Q: The target is a ferritin-like diiron domain-containing protein from unclassified Elusimicrobiota, and the binder is a 64-residue minibinder.

Target: MDKMLELLIQAFNMEYEDIFYYLREASFYKTKIKGAEKIVSTFEEFGRMELRHADILAMKIIALGGKAKLTYKPIESIPNMKDVLKKHIESESKMYRIYAELIEICTDRDFKLVLKGIREDEKDHLEKVTYLYKRTKFR

Starting binder: NPIVDKVEREAARARPKSPIALDVKELMQSLLRVYANTGSEDVVRRMQQVLDIVEEFGIDLNLQ

Predicted complex (target, then binder):
């Protein structure tokens, strides 16, 4: 299998995993937790951006003659908000590394620019989630 | 497939005023495109996850 296509499918699944977590977490905090407006708006924004990234990846996978294979995984409920943020730090860090590898091997000049833009989004997400993690107090 | 049919109807009808409801509509549309490409049961199960989230948290997808 083409290494480029393999990494694109991996990134696509990672983006989709984060979409589902951000959607569920934003929905939970919006309905169940008072005063969580900042984290809700942040997670809604991140979910929208990850969905845009997933659509870009799916279109590229299809353009390369692949299938945009999306794996089913159950969504785990994480009751502690600080642990939720820690999980997202780990996932955003891993996504940043995958995009770095994709950029390194990408031979399509225009798509490489797209990948660089996505990696900058992931860097921004990582910085913001890390900031929230450091500021979140147990309640 | 009754799950796919339900997602098609909900995505088509939804005119949300809230960011979370708009995110759900767009996610449903994305999953429908992935299903059209793959025909995968895993995608159908992901569609069910969206429907479950909508139900669990009472997300209002209608703007009528």
């Amino acid at each position: 299998m083409d290494k480029m296509l393999e990494l694109l499918i991996q990134a696509f699944n990672m983006e989709y995993e984060d979409i589902f977590y951000y959607l569920r977490e934003a929905s939970f905090y919006k309905t169940k937790i008072k005063g969580a407006e900042k984290i809700v708006s942040t997670f809604e924004e991140f979910g929208r951006m990850e969905l845009r990234h997933a659509d870009i990846l799916a279109m590229k996978i299809i353009a390369l003659g692949g299938k945009a294979k999306l794996t089913y995984k159950p969504i785990e409920s994480i009751p502690n908000m600080k642990d939720v943020l820690k999980k997202h730090i780990e996932s955003e860090s891993k996504m940043y590394r995958i995009y770095a590898e994709l950029i390194e091997i990408c031979t399509d000049r225009d798509f490489k620019l797209v990948l660089k833009g996505i990696r900058e989004d992931e860097k921004d997400h990582l910085e913001k989630v890390t900031y929230l993690y450091k500021r979140t107090k147990f309640r | 497939n009754p799950i796919v049919d339900k997602v098609e109807r909900e995505a088509a009808r939804a005119r949300p005023k809230s960011p979370i409801a708009l995110d759900v509509k767009e996610l449903m549309q994305s999953l429908l495109r992935v299903y059209a490409n793959t025909g995968s049961e895993d995608v159908v199960r992901r569609m069910q996850q969206v429907l479950d989230i909508v139900e669990e948290f009472g997300i209002d997808l209608n703007l009528q």

Where do they meet?

A: Binder helices 2 and 3 lie against a helical face of the target and an adjoining loop. The target offers a hydrophobic patch around Tyr16, Ile19, Phe20 and Leu23, bordered by Arg24, Glu44, Arg48 and Asp55, with Tyr72 in the loop. All structures and binding changes here are computational predictions, not measurements.

Q: The starting binder is the first parent, meaning the best design so far. What happens with Pro19 to Lys, Ile20 to Ser and Ser40 to Gln?

A: Predicted affinity decreases sharply, and the binder cannot be placed reliably. In the parent, Ile20 rests on target Leu23 and Glu44, Pro19 only grazes the target, and loop residue Ser40 makes no lasting contact. Losing the hydrophobic Ile20 is a plausible cause, but the three substitutions cannot be separated.

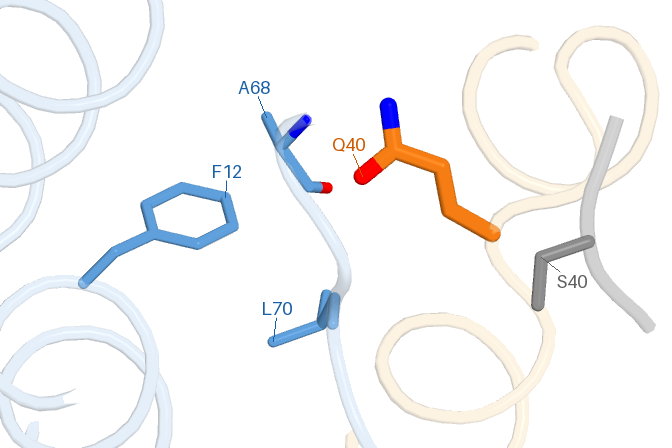
Ser40 to Gln, laid onto the parent's pose near target Phe12, Ala68 and Leu70, with the old side chain gray, the new one orange and target residues blue. Dashes in these pictures mark polar contacts in a single prediction; the text follows the consensus of the predictions, so the two can differ.

Q: What about Glu26 to Tyr, in helix 2?

A: It is predicted to improve binding, and this design becomes the parent. Both side chains merely brush target Leu51, so the contacts do not explain the gain.

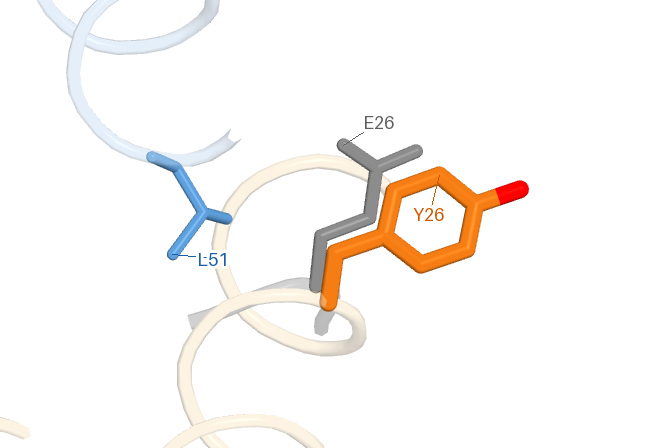
Glu26 to Tyr beside target Leu51.

Q: And Ile53 to Phe, in helix 3?

A: Predicted affinity is about the same, so Ile53 stays. The ring keeps the contacts with target Leu23 and Arg24 and reaches Ser27. Elsewhere, binder Asp23 gains packing while Val24 and Gln49 lose some, which may even out.

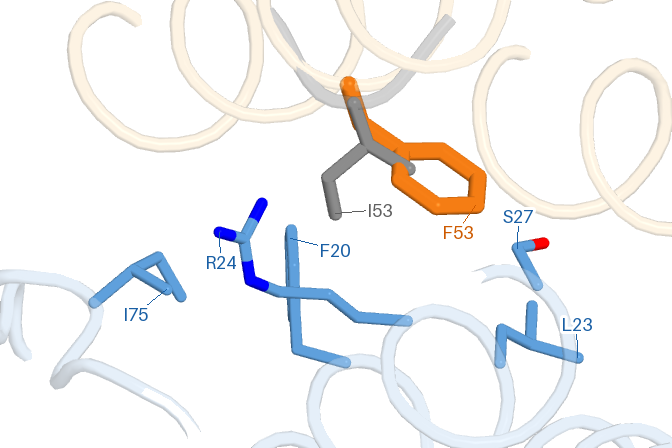
Ile53 to Phe near target Leu23, Arg24 and Ser27.

Q: What does Phe57 to Asp do, a turn further along?

A: It is predicted to impair binding and is dropped. Phe57 lies against target Arg24, Ser27 and Phe28, whereas Asp reaches only Ser27. Its new hydrogen bond there apparently cannot replace the broad surface of the ring.

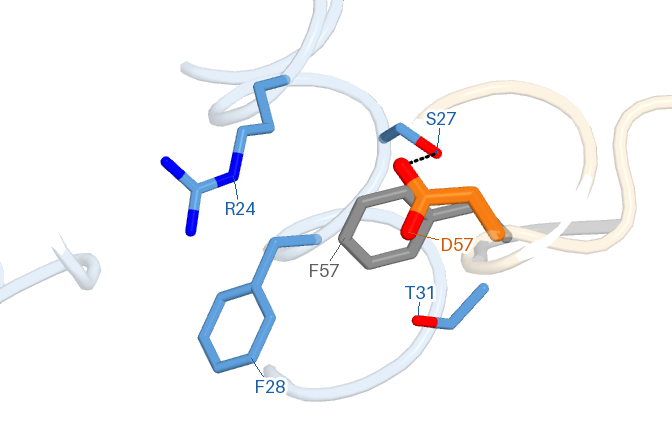
Phe57 to Asp facing target Arg24, Ser27 and Phe28.

Q: How do Ser30 to Asn and Asn37 to His fare together?

A: Predicted affinity increases, and both helix 2 substitutions carry forward. Yet Ser30's hydrogen bonds to target Tyr16 and Asp55 disappear, and His37 keeps the packing on Ile62 without Asn37's hydrogen bonds to Lys67 and Ala68. At the helix's other end, binder Pro19 meets target Glu44, and Ile20 trades target Leu23 for Ala26 and Lys30. The helix may sit more favorably, but neither substitution can be credited alone.

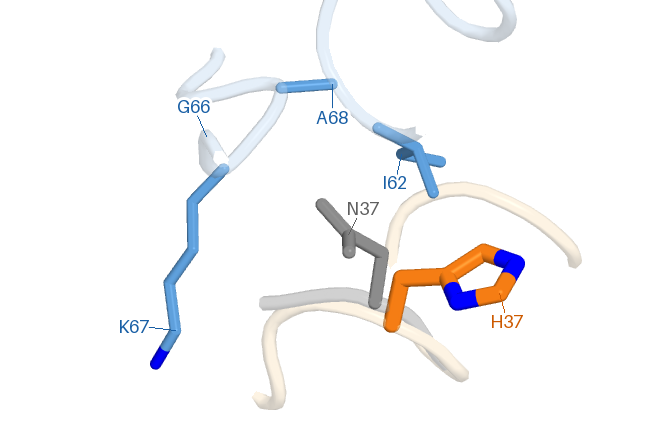
Asn37 to His near target Ile62, Lys67 and Ala68.

Q: What comes of Asp23 to Phe with Arg45 to Lys?

A: Predicted binding is essentially unchanged, and the parent stays. In helix 2, Asp23 touches only target Arg48, while Phe also covers Ile19, Tyr22, Leu23, Glu44, Gly47 and Leu51. In helix 3, Lys45 leans on target Tyr72 as Arg did.

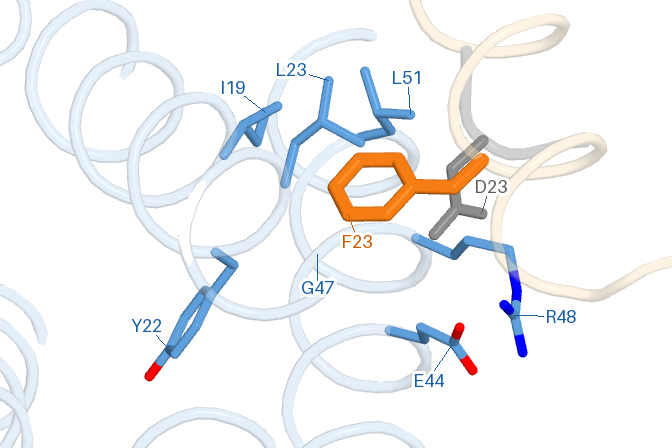
Asp23 to Phe among target Ile19, Tyr22, Leu23 and Arg48.

Q: And Asp23 to Phe by itself?

A: Again predicted affinity holds level, so Lys45 was probably not hiding a gain. The ring makes the same broad contacts but is not adopted. Perhaps the extra packing only offsets the removal of a negative charge beside target Arg48.

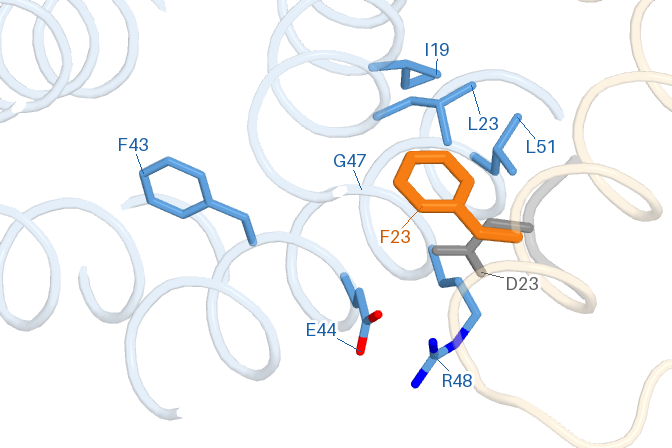
Asp23 to Phe near target Ile19, Leu23, Glu44 and Arg48.

Q: Suppose Asp23 to Phe comes with Glu10 to Leu and Tyr26 to Glu?

A: That combination is predicted to improve binding and becomes the parent. Phe23 covers much the same patch, and the restored Glu26 forms a salt bridge with target Arg48, where Tyr26 only skimmed Leu51. Binder Leu22 also settles against Arg48. Plausibly, position 26 now supplies the charge that position 23 gives up, which would explain why Glu suits this design better than the starting one. Leu10, in helix 1, has no stable target contact, though it could still contribute.

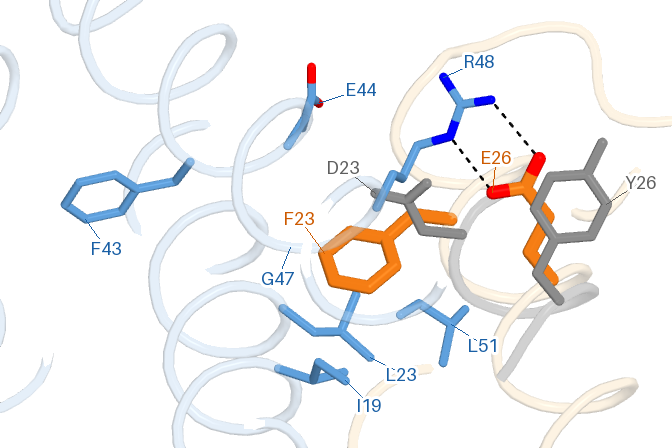
Asp23 to Phe and Tyr26 to Glu near target Ile19, Leu23, Arg48 and Leu51.

Q: What follows from Phe23 to Tyr?

A: Predicted affinity hardly moves, so Phe23 remains. Tyr keeps the ring's contacts and adds hydrogen bonds to the backbone of target Ile19 and Leu23. These may only repay the cost of taking a hydroxyl out of water.

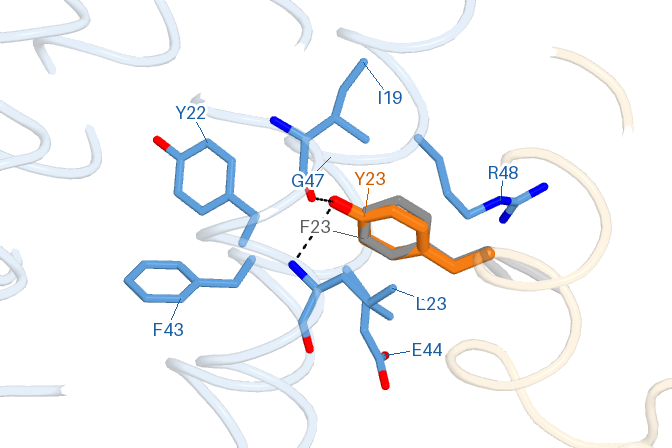
Phe23 to Tyr beside target Ile19, Tyr22 and Leu23.

Q: And Phe23 to Tyr together with Leu31 to Ile?

A: This design also matches the parent in predicted binding and is not kept. Tyr23 behaves as before. In helix 2, Ile31 retains Leu's packing on target Tyr16, adds a backbone hydrogen bond to it and reaches Leu70, while binder Val43 loses its contact with Leu70.

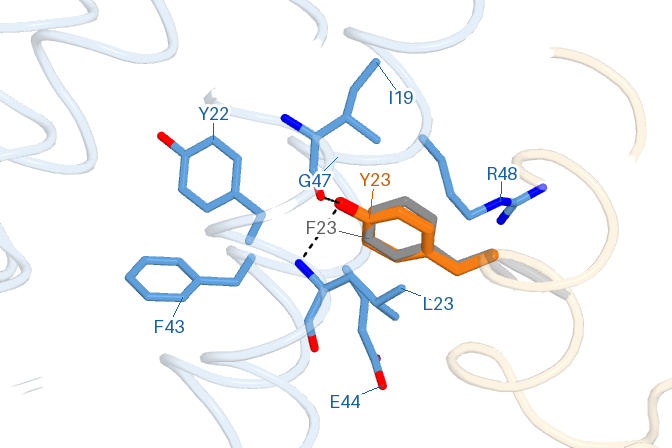
Phe23 to Tyr with target Ile19, Leu23, Glu44 and Arg48.

Q: How about Asn30 to Ser with Arg46 to Tyr?

A: There is no clear change in predicted affinity, and the parent stands. In this parent Asn30 hydrogen-bonds to target Tyr16, and Ser does likewise while adding Asp55. In helix 3, Tyr46 preserves Arg's packing on target Phe20, Leu70 and Tyr72 and its hydrogen bonds to the backbone of Thr71 and Lys73, so it seems able to do a similar job. Binder Gln49, however, loses its hold on target Lys73 and Ile75.

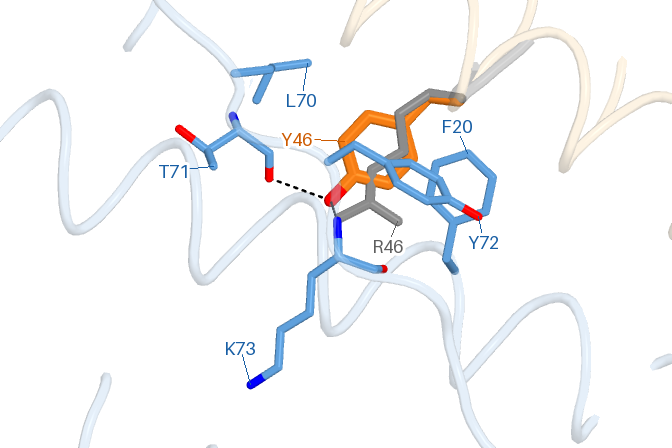
Arg46 to Tyr by target Phe20 and the loop from Leu70 to Lys73.

Q: What happens with Leu22 to Gln, Arg33 to Lys and Ile53 to Asn?

A: They are predicted to impair binding severely and are discarded. In helix 2, Gln22 still touches target Arg48, and Lys33 keeps the salt bridge to Asp55. The polar Asn53, though, loses Ile's contacts with target Leu23 and Arg24, and helix 3 loses some packing against the target loop. That makes position 53 the likeliest cause, although it is not isolated.

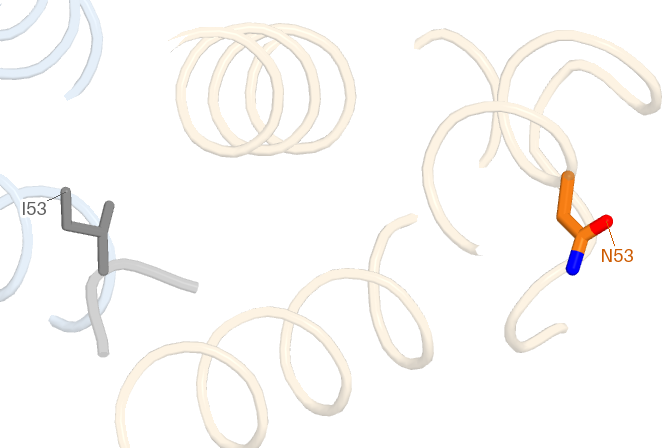
Ile53 to Asn, with the parent laid onto the new pose and no target residue close enough to draw.

Q: And Leu22 to Asp with His37 to Tyr?

A: Predicted affinity stays roughly level, so neither is adopted. Asp22 adds a salt bridge to target Arg48, which binder Glu26 already pairs with. Tyr37 stays on target Ile62, but it and binder Thr38 lose contact with Lys67, possibly cancelling any benefit.

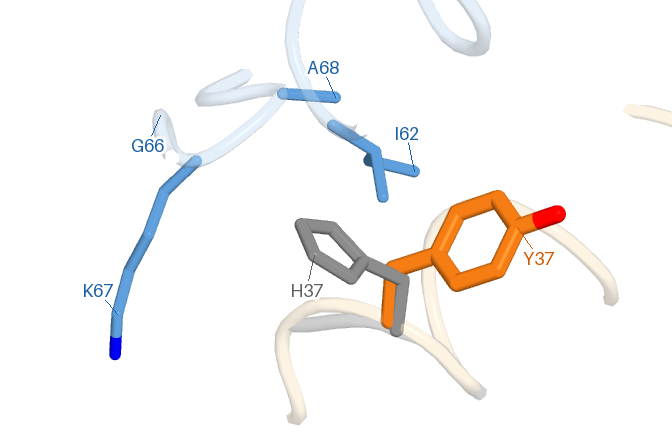
His37 to Tyr near target Ile62, Lys67 and Ala68.

Q: What about Glu26 to Trp, Arg46 to Val and Ile53 to Arg?

A: Predicted affinity decreases greatly, with no trustworthy binding arrangement, so the parent stays. The substitutions remove an acidic partner of target Arg48, the side chain that hydrogen-bonds to both Thr71 and Lys73, and a hydrophobic contact with Leu23. Arg53 might also repel target Arg24. Any of these could contribute.

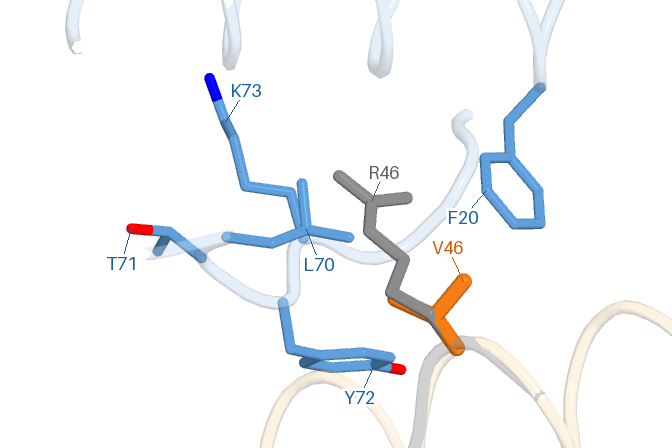
Arg46 to Val, laid onto the parent's pose near target Phe20, Leu70 and Tyr72.

Q: How do Glu26 to Asp, Arg45 to Ala and Phe57 to Leu fare?

A: Together they are predicted to impair binding and are not kept. Ala45 still touches target Tyr72, and Leu57 still meets Arg24, Ser27 and Phe28. The shorter Asp26 loses the salt bridge to target Arg48, and binder Ile20 and Phe23 shed some packing. The lost bridge may matter, as may the smaller side chains at 45 and 57.

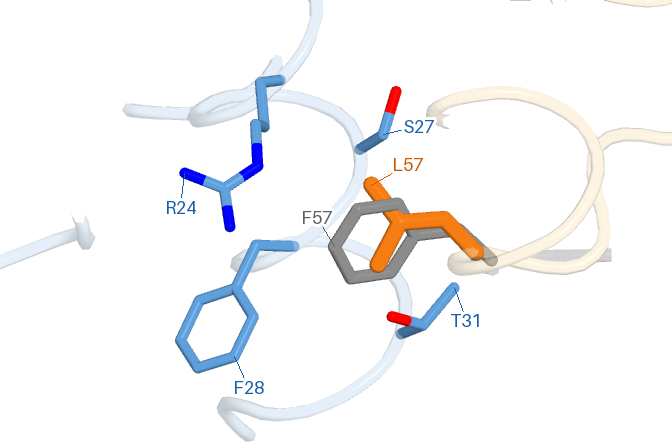
Phe57 to Leu facing target Arg24, Ser27 and Phe28.

Q: And Ile20 to Val, Glu26 to Met and Leu27 to Ala, all in helix 2?

A: Predicted affinity decreases, and the parent is retained. Val20 keeps target Lys30 but loses Leu23, Ala26 and Glu44. Met26 lies against target Arg48 without pairing with its charge. Ala27 keeps target Leu51 but no longer reaches Tyr16, Ile19 or Phe20. Thinner packing and the missing salt bridge are both plausible causes.

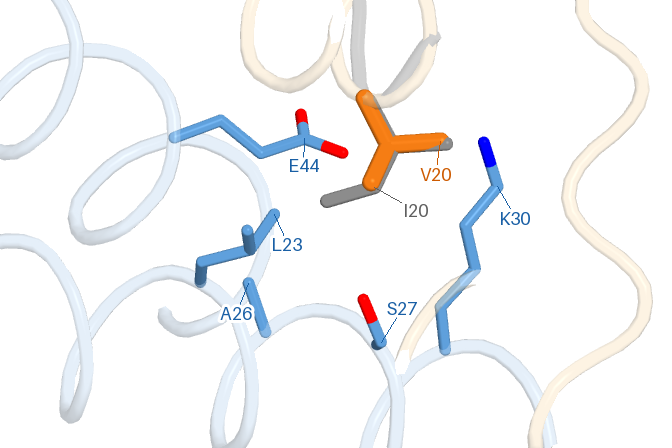
Ile20 to Val near target Leu23, Ala26, Lys30 and Glu44.

Q: Which design is best overall?

A: It is the one carrying Glu10 to Leu, Asp23 to Phe, Ser30 to Asn and Asn37 to His, with position 26 back at Glu. Its predicted affinity is far higher than the starting binder's, and its interface is modelled with confidence.

Final binder: NPIVDKVERLAARARPKSPIALFVKELMQNLLRVYAHTGSEDVVRRMQQVLDIVEEFGIDLNLQ

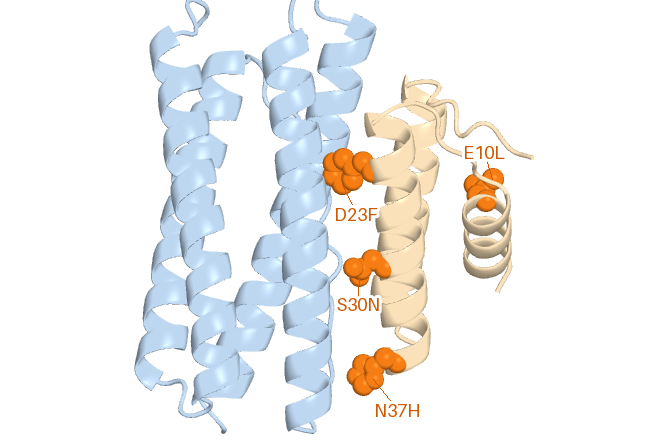
The whole final complex, with the target pale blue, the binder pale orange and side chains that differ from the start as orange spheres.

Q: So what does this target want from a binder?

A: The predictions favor substantial hydrophobic side chains at binder positions 20, 27, 53 and 57, covering the target from Tyr16 to Lys30. They favor an aromatic ring at 23 in combination with Glu26, which pairs with target Arg48, a gain seen alongside Leu10. Asn30 and His37 are favored as a pair. The best design also keeps a positive residue at 33 facing target Asp55, and a large hydrogen-bond donor at 46 against the target loop.

They argue against Asp at 57 and, less certainly because those substitutions came in groups, against shrinking 20, 27 or 46 or making 53 polar. Extra contacts or hydrogen bonds alone often leave predicted affinity unchanged.